Shaping a nanobody against a bacterial thioesterase domain

The target was a thioesterase domain-containing protein from Gammaproteobacteria, and the sequence used may represent one domain of it. The site brought together a helix near the N terminus and its flanking loops, a second helix in the middle of the chain, and neighbouring strands and loops extending to the C terminus.

Target sequence: MMFRRQTTLEQLNALSRNTLMEPLGIVFTELGTDFLRATMPVGTRTHQPYGLLHGGASAALAETLGSTAAGLCVGEDEGVVGIEINANHLRGVREGVVTGTARPLHVGRSTQVWEMRIEDAAGELVCISRLTLAVIRRRS

Starting nanobody (VHH): QVQLQESGGGLVQPGGSLRLSCAASGDTSGLVLMGWYRQSPGKQRELVATITKHGDTFHVYSVKGRFTISRENAKNAWYLQMNSLKPEDTGVYYCHAQDYLWFQSWGQGTQVTVSS

The two are predicted to dock like this:
Amino acid sequence: MMFRRQTTLEQLNALSRNTLMEPLGIVFTELGTDFLRATMPVGTRTHQPYGLLHGGASAALAETLGSTAAGLCVGEDEGVVGIEINANHLRGVREGVVTGTARPLHVGRSTQVWEMRIEDAAGELVCISRLTLAVIRRRS
Amino acid sequence: QVQLQESGGGLVQPGGSLRLSCAASGDTSGLVLMGWYRQSPGKQRELVATITKHGDTFHVYSVKGRFTISRENAKNAWYLQMNSLKPEDTGVYYCHAQDYLWFQSWGQGTQVTVSS
Repeated sequence: MMFRRQTTLEQLNALSRNTLMEPLGIVFTELGTDFLRATMPVGTRTHQPYGLLHGGASAALAETLGSTAAGLCVGEDEGVVGIEINANHLRGVREGVVTGTARPLHVGRSTQVWEMRIEDAAGELVCISRLTLAVIRRRS
Repeated sequence: QVQLQESGGGLVQPGGSLRLSCAASGDTSGLVLMGWYRQSPGKQRELVATITKHGDTFHVYSVKGRFTISRENAKNAWYLQMNSLKPEDTGVYYCHAQDYLWFQSWGQGTQVTVSS
């Protein structure tokens, strides 16, 4: 099993209260054996000035997915911290819901890299993103 | 580093109540999630309840309405009030904390036995 920490979708979504995830409407919807999925509505709270999904909102969804998935993959004596995220915005979305899926590219002893694919309701790719994280350890 | 110490376990009849306490010491300033897990014989450790630094709570379905997690900020402590206990609640209960970097700390565990 890729994920080493026990959790549920309910626990993950409870942690979203009083965070950036709440005003953006990000909701975790599926925790698989090697992926994490979430939705985000497309509307005035996530729009950029011309009424399309804001690229920054897409990046926030991607960051949320990748960092949560990465944290679920570390051991009891390990922590994780994000280093870099990139995002390429490939399609405009005016309304509805986008779905993001994080899958691992590398889950190593010292670093992790996750890929997030954000898709519209028709399954078309809206944003592709990668997040790099450092695995950190308590000093003995 | 954070050290956790549980107390309040014991033997109780079905329908009874217990209150578990977890005292945290050390560098507690970075804790963001606190909670309780339990382990029944022959099973994996399972989540029971959590509370965030902002007071938001979560309880698993099997204990919702019977167990209540709470937190006392001034004492760096959190509690599990267990009411209407059932034999299936028997197990070793562990307090747990996670900091902002995903580091975890565990208590040593306290036995809860529900038996007639």

Residues are numbered sequentially along each chain, without an antibody numbering scheme. All structures were computed, and every effect rests on a prediction model's scoring of the interface rather than on a measurement.

At the start, the binder's Leu33 in CDR1 and Thr52, Asp56 and Phe58 in CDR2 faced the target's N-terminal region, around Glu10, Leu15 and Arg17. In CDR3, binder residues Leu101 to Gln104 met the second helix, the strands and nearby loops, including target Arg5.

Round 1 tested T50F in CDR2, which was predicted to be beneficial. The small threonine had only grazed target Gln11, whereas the phenyl ring reached target Leu15, plausibly covering more of that nonpolar side chain. Other contacts shifted too. Binder Phe58 and Leu101 picked up target Ala14 and Val81, respectively, and binder Asp56 gained a hydrogen bond to target Asn18, while the framework lost its backbone hydrogen bonds to target Gln6. The mutation was kept.

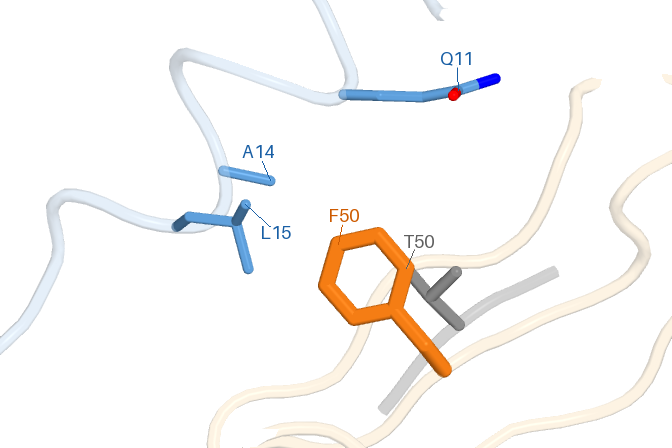
T50F, with the old side chain in gray, the new one in orange, and target Gln11, Ala14 and Leu15 in blue. Dashes in these pictures mark polar contacts in a single prediction; the discussion ignores those that don't recur across predictions.

Round 2 combined L33I, D56N and L101F, one in each CDR, and predicted binding was stronger than for the best design so far. Ile33 still rested on target Leu15. Phe101, like the leucine, paired its backbone with that of target Val80 and lay against Val81 and Ile136. The clearest difference was at position 56, where a hydrogen bond to target Asn18 gave way to bonds with the backbone of Leu15 and Arg17, along with packing against Arg17. Asparagine can donate hydrogen bonds to backbone carbonyls, which aspartate cannot, although this round alone could not assign the credit. Binder His54 lost its contact with target Asn18. All three mutations were carried forward.

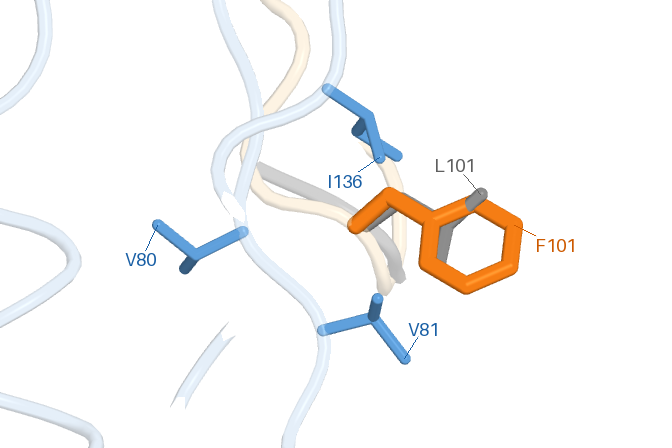
L101F beside target Val80, Val81 and Ile136.

Round 3 made T52S in CDR2, and predicted affinity was higher. Both residues only brushed target Leu15, so the direct contact did not explain the gain. Nearby, however, binder Phe50 now reached target Gln11, binder His54 met target Thr19, and binder Asn56 settled against target Leu15. Removing a methyl group may have let the loop fit more closely. Ser52 was retained.

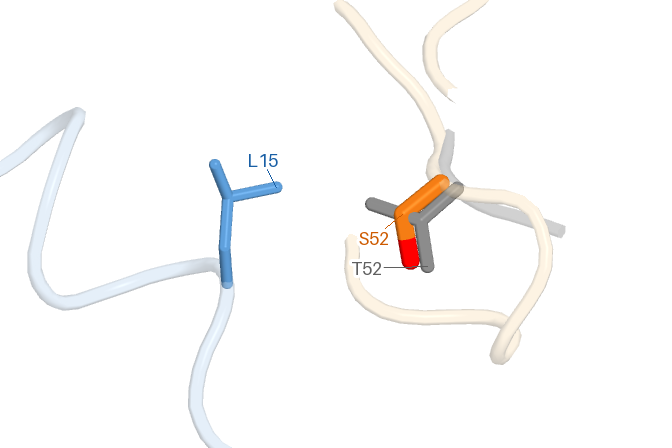
T52S beside target Leu15.

Round 4 introduced W102N in CDR3, which was predicted to be deleterious. The tryptophan had lain against Thr68, Gly71 and Leu72 of the target's second helix and Val80 of the adjoining strand. Asparagine preserved the backbone hydrogen bond to target Arg5 but none of that packing, presumably being too small and polar to replace an indole ring. New contacts from binder Gln104 and Trp106 to target Glu76 did not compensate, and Trp102 stayed.

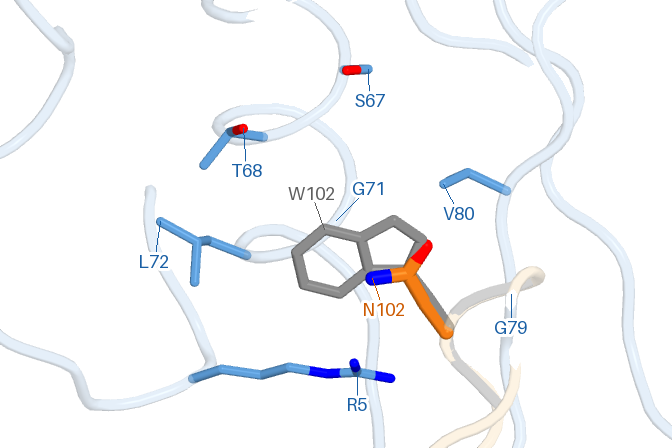
W102N with target residues including Arg5, Thr68, Gly71, Leu72 and Val80.

In round 5, D99G in CDR3 was inferior by the score and was dropped. Neither residue made a lasting contact with the target, and the only contact lost was between binder His54 and target Thr19. The contacts therefore explained little. One possibility is that glycine, with its greater backbone freedom, left CDR3 less well organized.

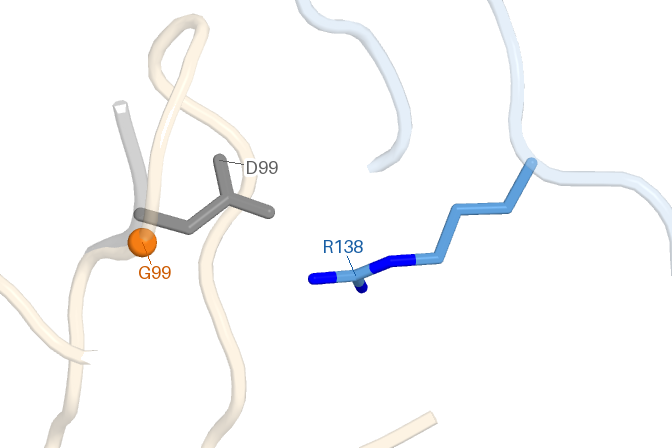
D99G shown with target Arg138.

Round 6 tried F58I in CDR2, and predicted binding weakened. Isoleucine touched the same target helix residues as phenylalanine, Glu10, Gln11 and Ala14, and binder Gln1 and Asn56 even gained contacts. No lost partner accounted for the result, though a flat ring may cover this helix face better than a short, branched chain. Phe58 remained.

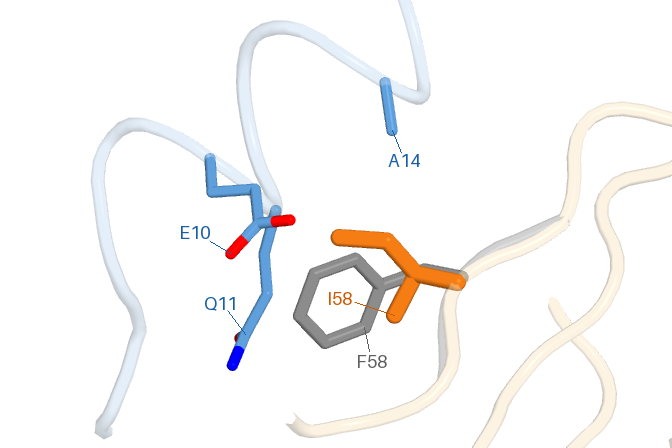
F58I against target Glu10, Gln11 and Ala14.

Round 7 brought together F50Y in CDR2 with F103K and S105Y in CDR3, and predicted affinity was far lower. Previously, Phe50 had touched target Gln11 and Leu15, Phe103 had spanned target Asp77 to Gly79 and Ile136 to Arg138, and Ser105 had hydrogen-bonded to target Arg138. The variant could not be placed reliably on the target, so its contacts were unknown. A lysine near two target arginines might be unfavorable, as might the added bulk of the tyrosines, but no single cause could be isolated. The set was discarded.

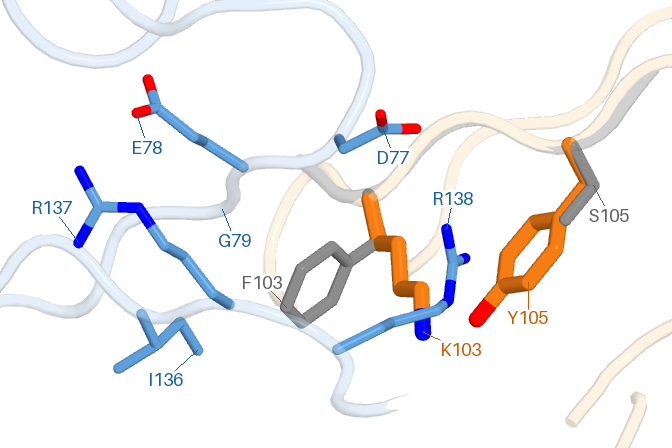
F103K and S105Y, laid onto the earlier design's pose, with target Asp77 to Gly79 and Ile136 to Arg138.

Round 8 tested W102D, which was predicted to be strongly deleterious. As with asparagine, the backbone bond to target Arg5 survived, the packing on Thr68, Gly71, Leu72 and Val80 vanished, and binder Gln104 and Trp106 gained contacts with target Glu76. The larger penalty may reflect the extra cost of bringing a charge toward a largely nonpolar patch. The tryptophan was kept.

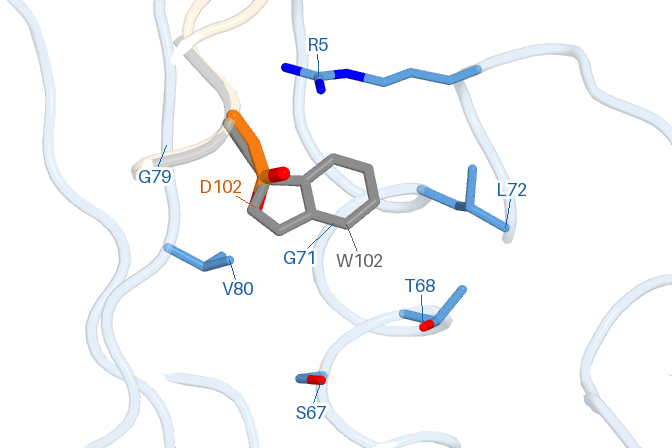
W102D with target residues including Arg5, Thr68, Gly71, Leu72 and Val80.

In round 9, N56Q gave weaker predicted binding and was not adopted. Glutamine still touched target Arg17 and formed a hydrogen bond to it, but it lost asparagine's bonds to the target backbone and its contact with Leu15. Binder His54 also left target Thr19. The amide group was the same, so one extra methylene probably put it out of register with the backbone.

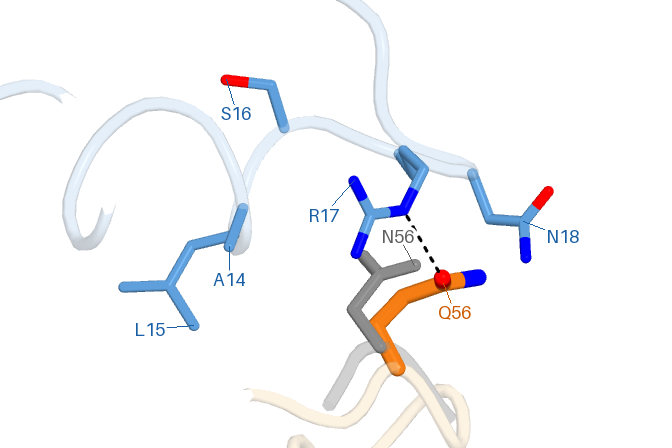
N56Q beside the target stretch from Ala14 to Asn18.

Round 10 made F101A, which was predicted to be neutral. Alanine gave up the packing against target Val81 and Ile136 while keeping the main-chain hydrogen bond with Val80. This suggested that position 101 contributed chiefly through its backbone, and it showed that a visible side-chain contact need not matter much to the prediction. With no gain, the best design so far retained Phe101.

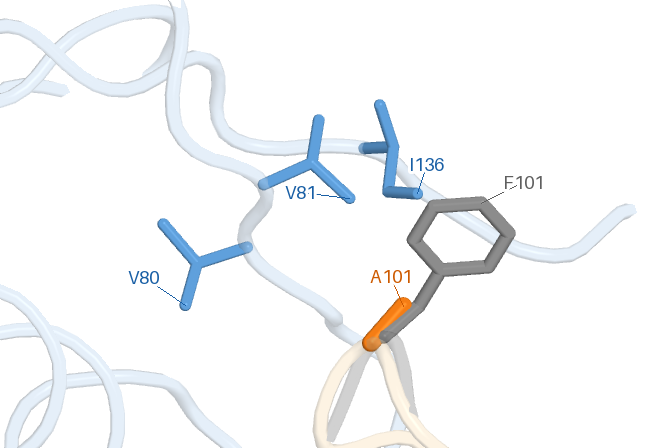
F101A beside target Val80, Val81 and Ile136.

Round 11 tried N56V, and predicted affinity was lower. Valine stayed against target Arg17, but its hydrocarbon side chain could not hydrogen-bond to the backbone of Leu15 and Arg17, a likely reason for the decline. Binder His54 traded target Thr19 for a backbone hydrogen bond to Asn18, and binder Gln1 reached target Arg138. The mutation was set aside.

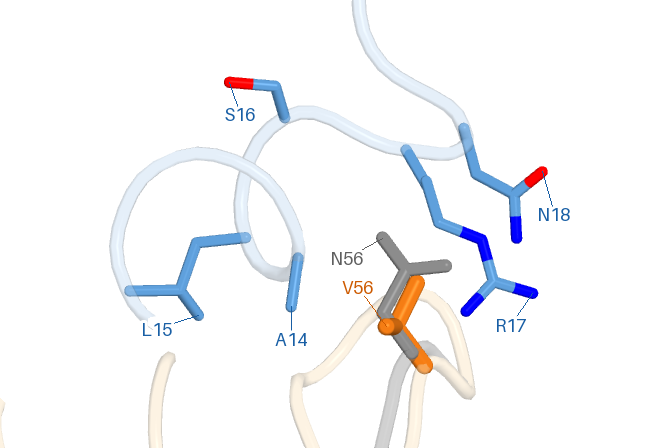
N56V beside the target stretch from Ala14 to Asn18.

Round 12 combined I33M, H54Q and F103Y, and the variant was far inferior by the score. Met33 still met target Leu15. Tyr103 kept all the partners of the phenylalanine and added a hydrogen bond to the backbone of target Arg137. Gln54 only skimmed target Arg17 to Thr19, where histidine had rested against Thr19. These modest differences did not explain so large a fall, and the three mutations could not be judged separately. None was kept.

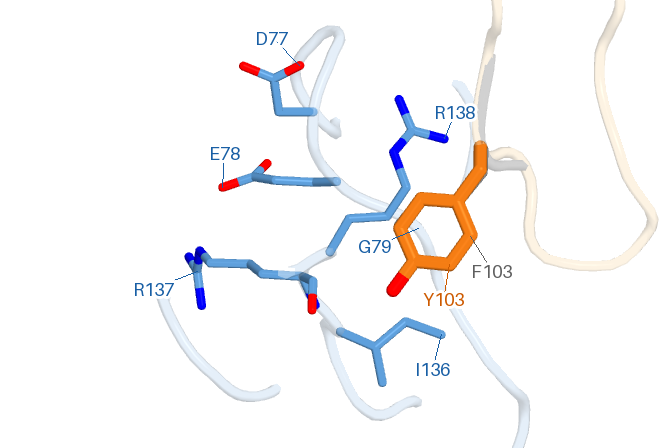
F103Y with target Asp77 to Gly79 and Ile136 to Arg138.

In round 13, F101Q left predicted binding essentially unchanged. Glutamine held the backbone pairing with target Val80 and was long enough to lie against Val81 and Ile136, while binder Gln1 gained a contact with target Arg138. Aromatic, small and polar residues had now performed alike here, which supported the inference that the main chain mattered most. Phe101 stayed in place.

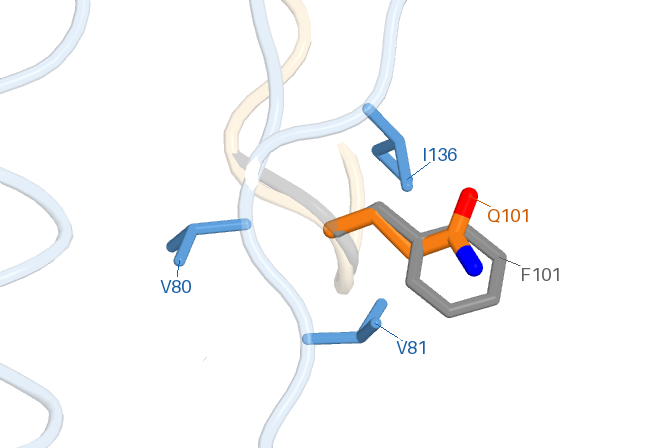
F101Q beside target Val80, Val81 and Ile136.

Round 14 tested N56D, a return to the starting residue, and it was predicted to be deleterious. Aspartate hydrogen-bonded to target Asn18 in place of the backbone of Leu15 and Arg17, and binder His54 lost target Thr19. This reversal isolated one part of round 2 and indicated that D56N was useful in its own right. Since the two residues are nearly the same size, the amide's ability to donate hydrogen bonds was the likely difference. Asn56 was retained.

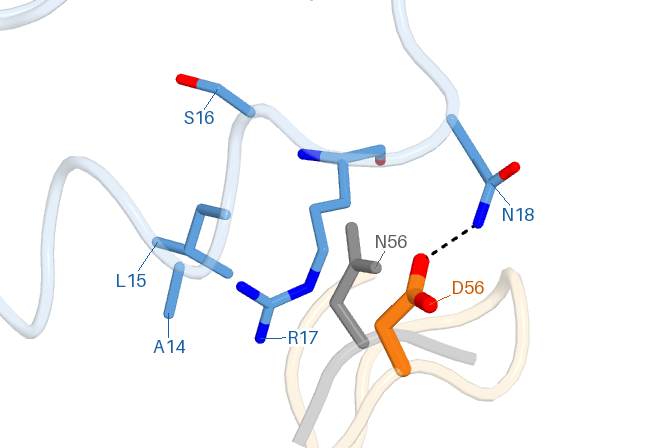
N56D beside the target stretch from Ala14 to Asn18.

Round 15 introduced F103L, and predicted affinity was about the same. Leucine kept target Glu78, Gly79, Ile136 and Arg138 but no longer reached Asp77 or Arg137, and binder Gln104 gained a hydrogen bond to the backbone of target Glu76. A smaller hydrophobic residue apparently covered enough of this surface, so an aromatic ring was not essential. The best design so far continued with Phe103.

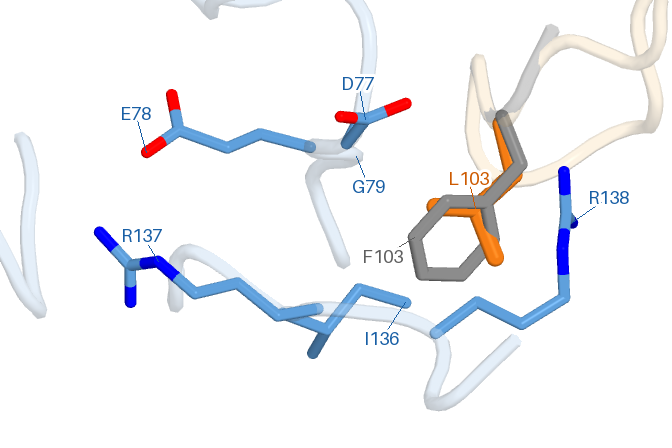
F103L with target Asp77 to Gly79 and Ile136 to Arg138.

Round 16 joined I33L, N56E and F58W, and predicted binding was much weaker. Leu33 made only marginal contact with target Leu15. Glu56 formed a salt bridge with target Arg17 and a hydrogen bond to Asn18, but lacked asparagine's bonds to the backbone. Trp58 kept its helix contacts and added a hydrogen bond to target Glu10. Elsewhere, binder His54 lost target Thr19, and binder Trp106 lost its hydrogen bond to target Glu76. The single mutations at position 56 suggested that losing asparagine contributed, though its share was unknown. Despite its new polar contacts, the variant was dropped.

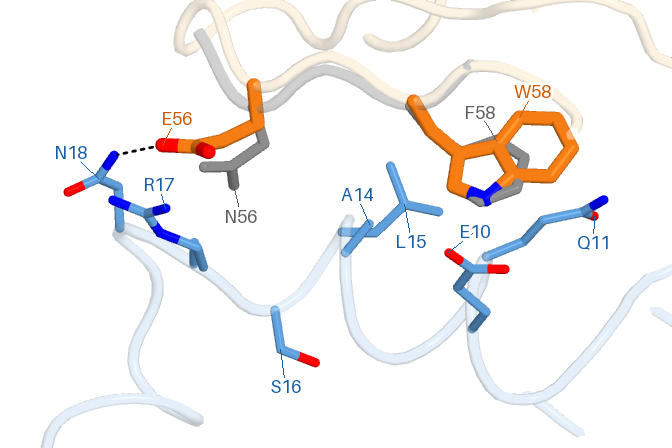
N56E and F58W with target Glu10, Gln11 and Ala14 to Asn18.

Round 17 made H54Q, W102V and Q104E, which together were predicted to be deleterious. Gln54 exchanged contact with target Thr19 for a backbone hydrogen bond to Asn18. Val102 touched target Arg5, Gly71 and Gly79, but fell short of Thr68, Leu72 and Val80. Glu104 added a salt bridge to target Arg5 and a backbone pairing with Glu76, while also placing its negative charge near that of Glu76. Reduced packing and charge repulsion may have outweighed the gains, but the effects could not be separated. The set was not carried forward.

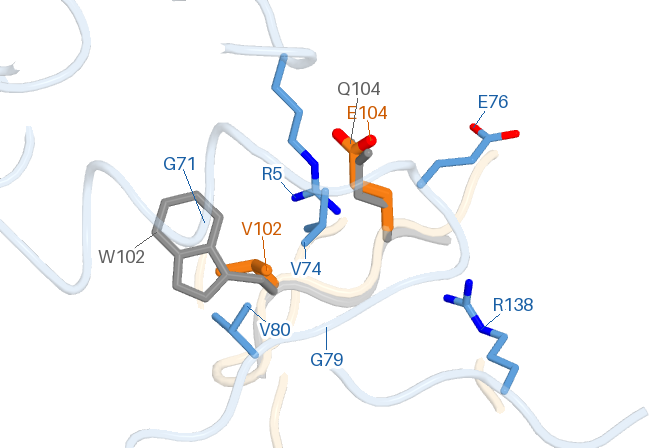
W102V and Q104E with target residues including Arg5, Gly71, Glu76, Gly79, Val80 and Arg138.

Round 18 combined F50H, S52L and F103T, and predicted affinity fell sharply. No dependable binding arrangement emerged, so new contacts could not be assigned. The mutations put more polar residues where Phe50 had met target Gln11 and Leu15 and where Phe103 had covered the target strands, and they added bulk at position 52 near Leu15. Any of these changes could have contributed, and none was kept.

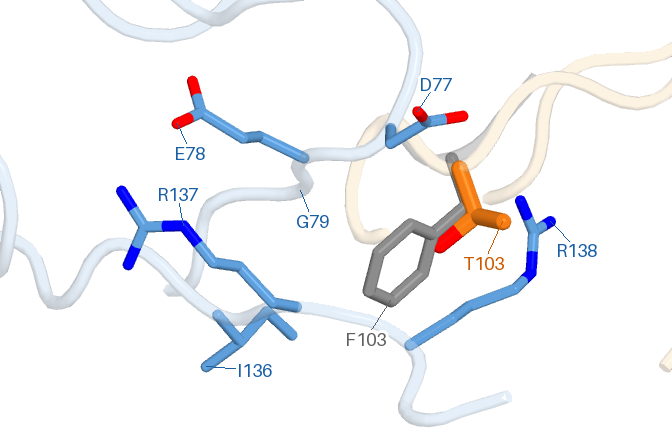
F103T, laid onto the earlier design's pose, with target Asp77 to Gly79 and Ile136 to Arg138.

The best design overall was the one reached in round 3, carrying L33I, T50F, T52S, D56N and L101F. Its predicted binding was far stronger than that of the starting nanobody, and its interface was modelled with confidence.

Final nanobody: QVQLQESGGGLVQPGGSLRLSCAASGDTSGLVIMGWYRQSPGKQRELVAFISKHGNTFHVYSVKGRFTISRENAKNAWYLQMNSLKPEDTGVYYCHAQDYFWFQSWGQGTQVTVSS

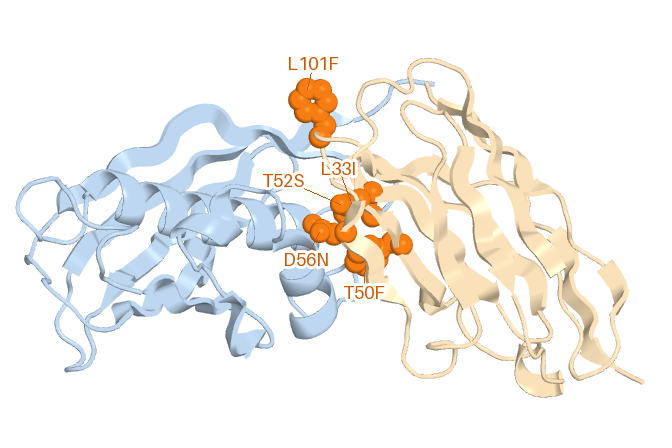
The whole final complex, with the target in pale blue, the binder in pale orange, and side chains that differ from the start as orange spheres.

Taken together, the predictions favored a binder that held two parts of this target. Along the N-terminal helix and the following loop, they favored phenylalanine at binder positions 50 and 58, covering target Glu10, Gln11, Ala14 and Leu15, and a small serine at position 52. Binder Ile33 and His54 added contacts, but neither was tested alone. At position 56 they favored asparagine, apparently for a short amide that bonds to the target backbone, over the longer glutamine, the nonpolar valine and the acidic aspartate.

At the second helix and the strands, the predictions favored a large tryptophan at binder position 102, against target Thr68, Gly71, Leu72 and Val80, and accepted either phenylalanine or leucine at 103. Position 101 tolerated very different side chains, all of which kept the backbone pairing with target Val80, while binder Gln104, Ser105 and Trp106 supplied hydrogen bonds to target Arg138 and Glu76. The changes to avoid, by these predictions, were a small polar or especially an acidic residue at 102, glycine at 99, isoleucine at 58, and any trade of Asn56's bonds to the target backbone for other contacts.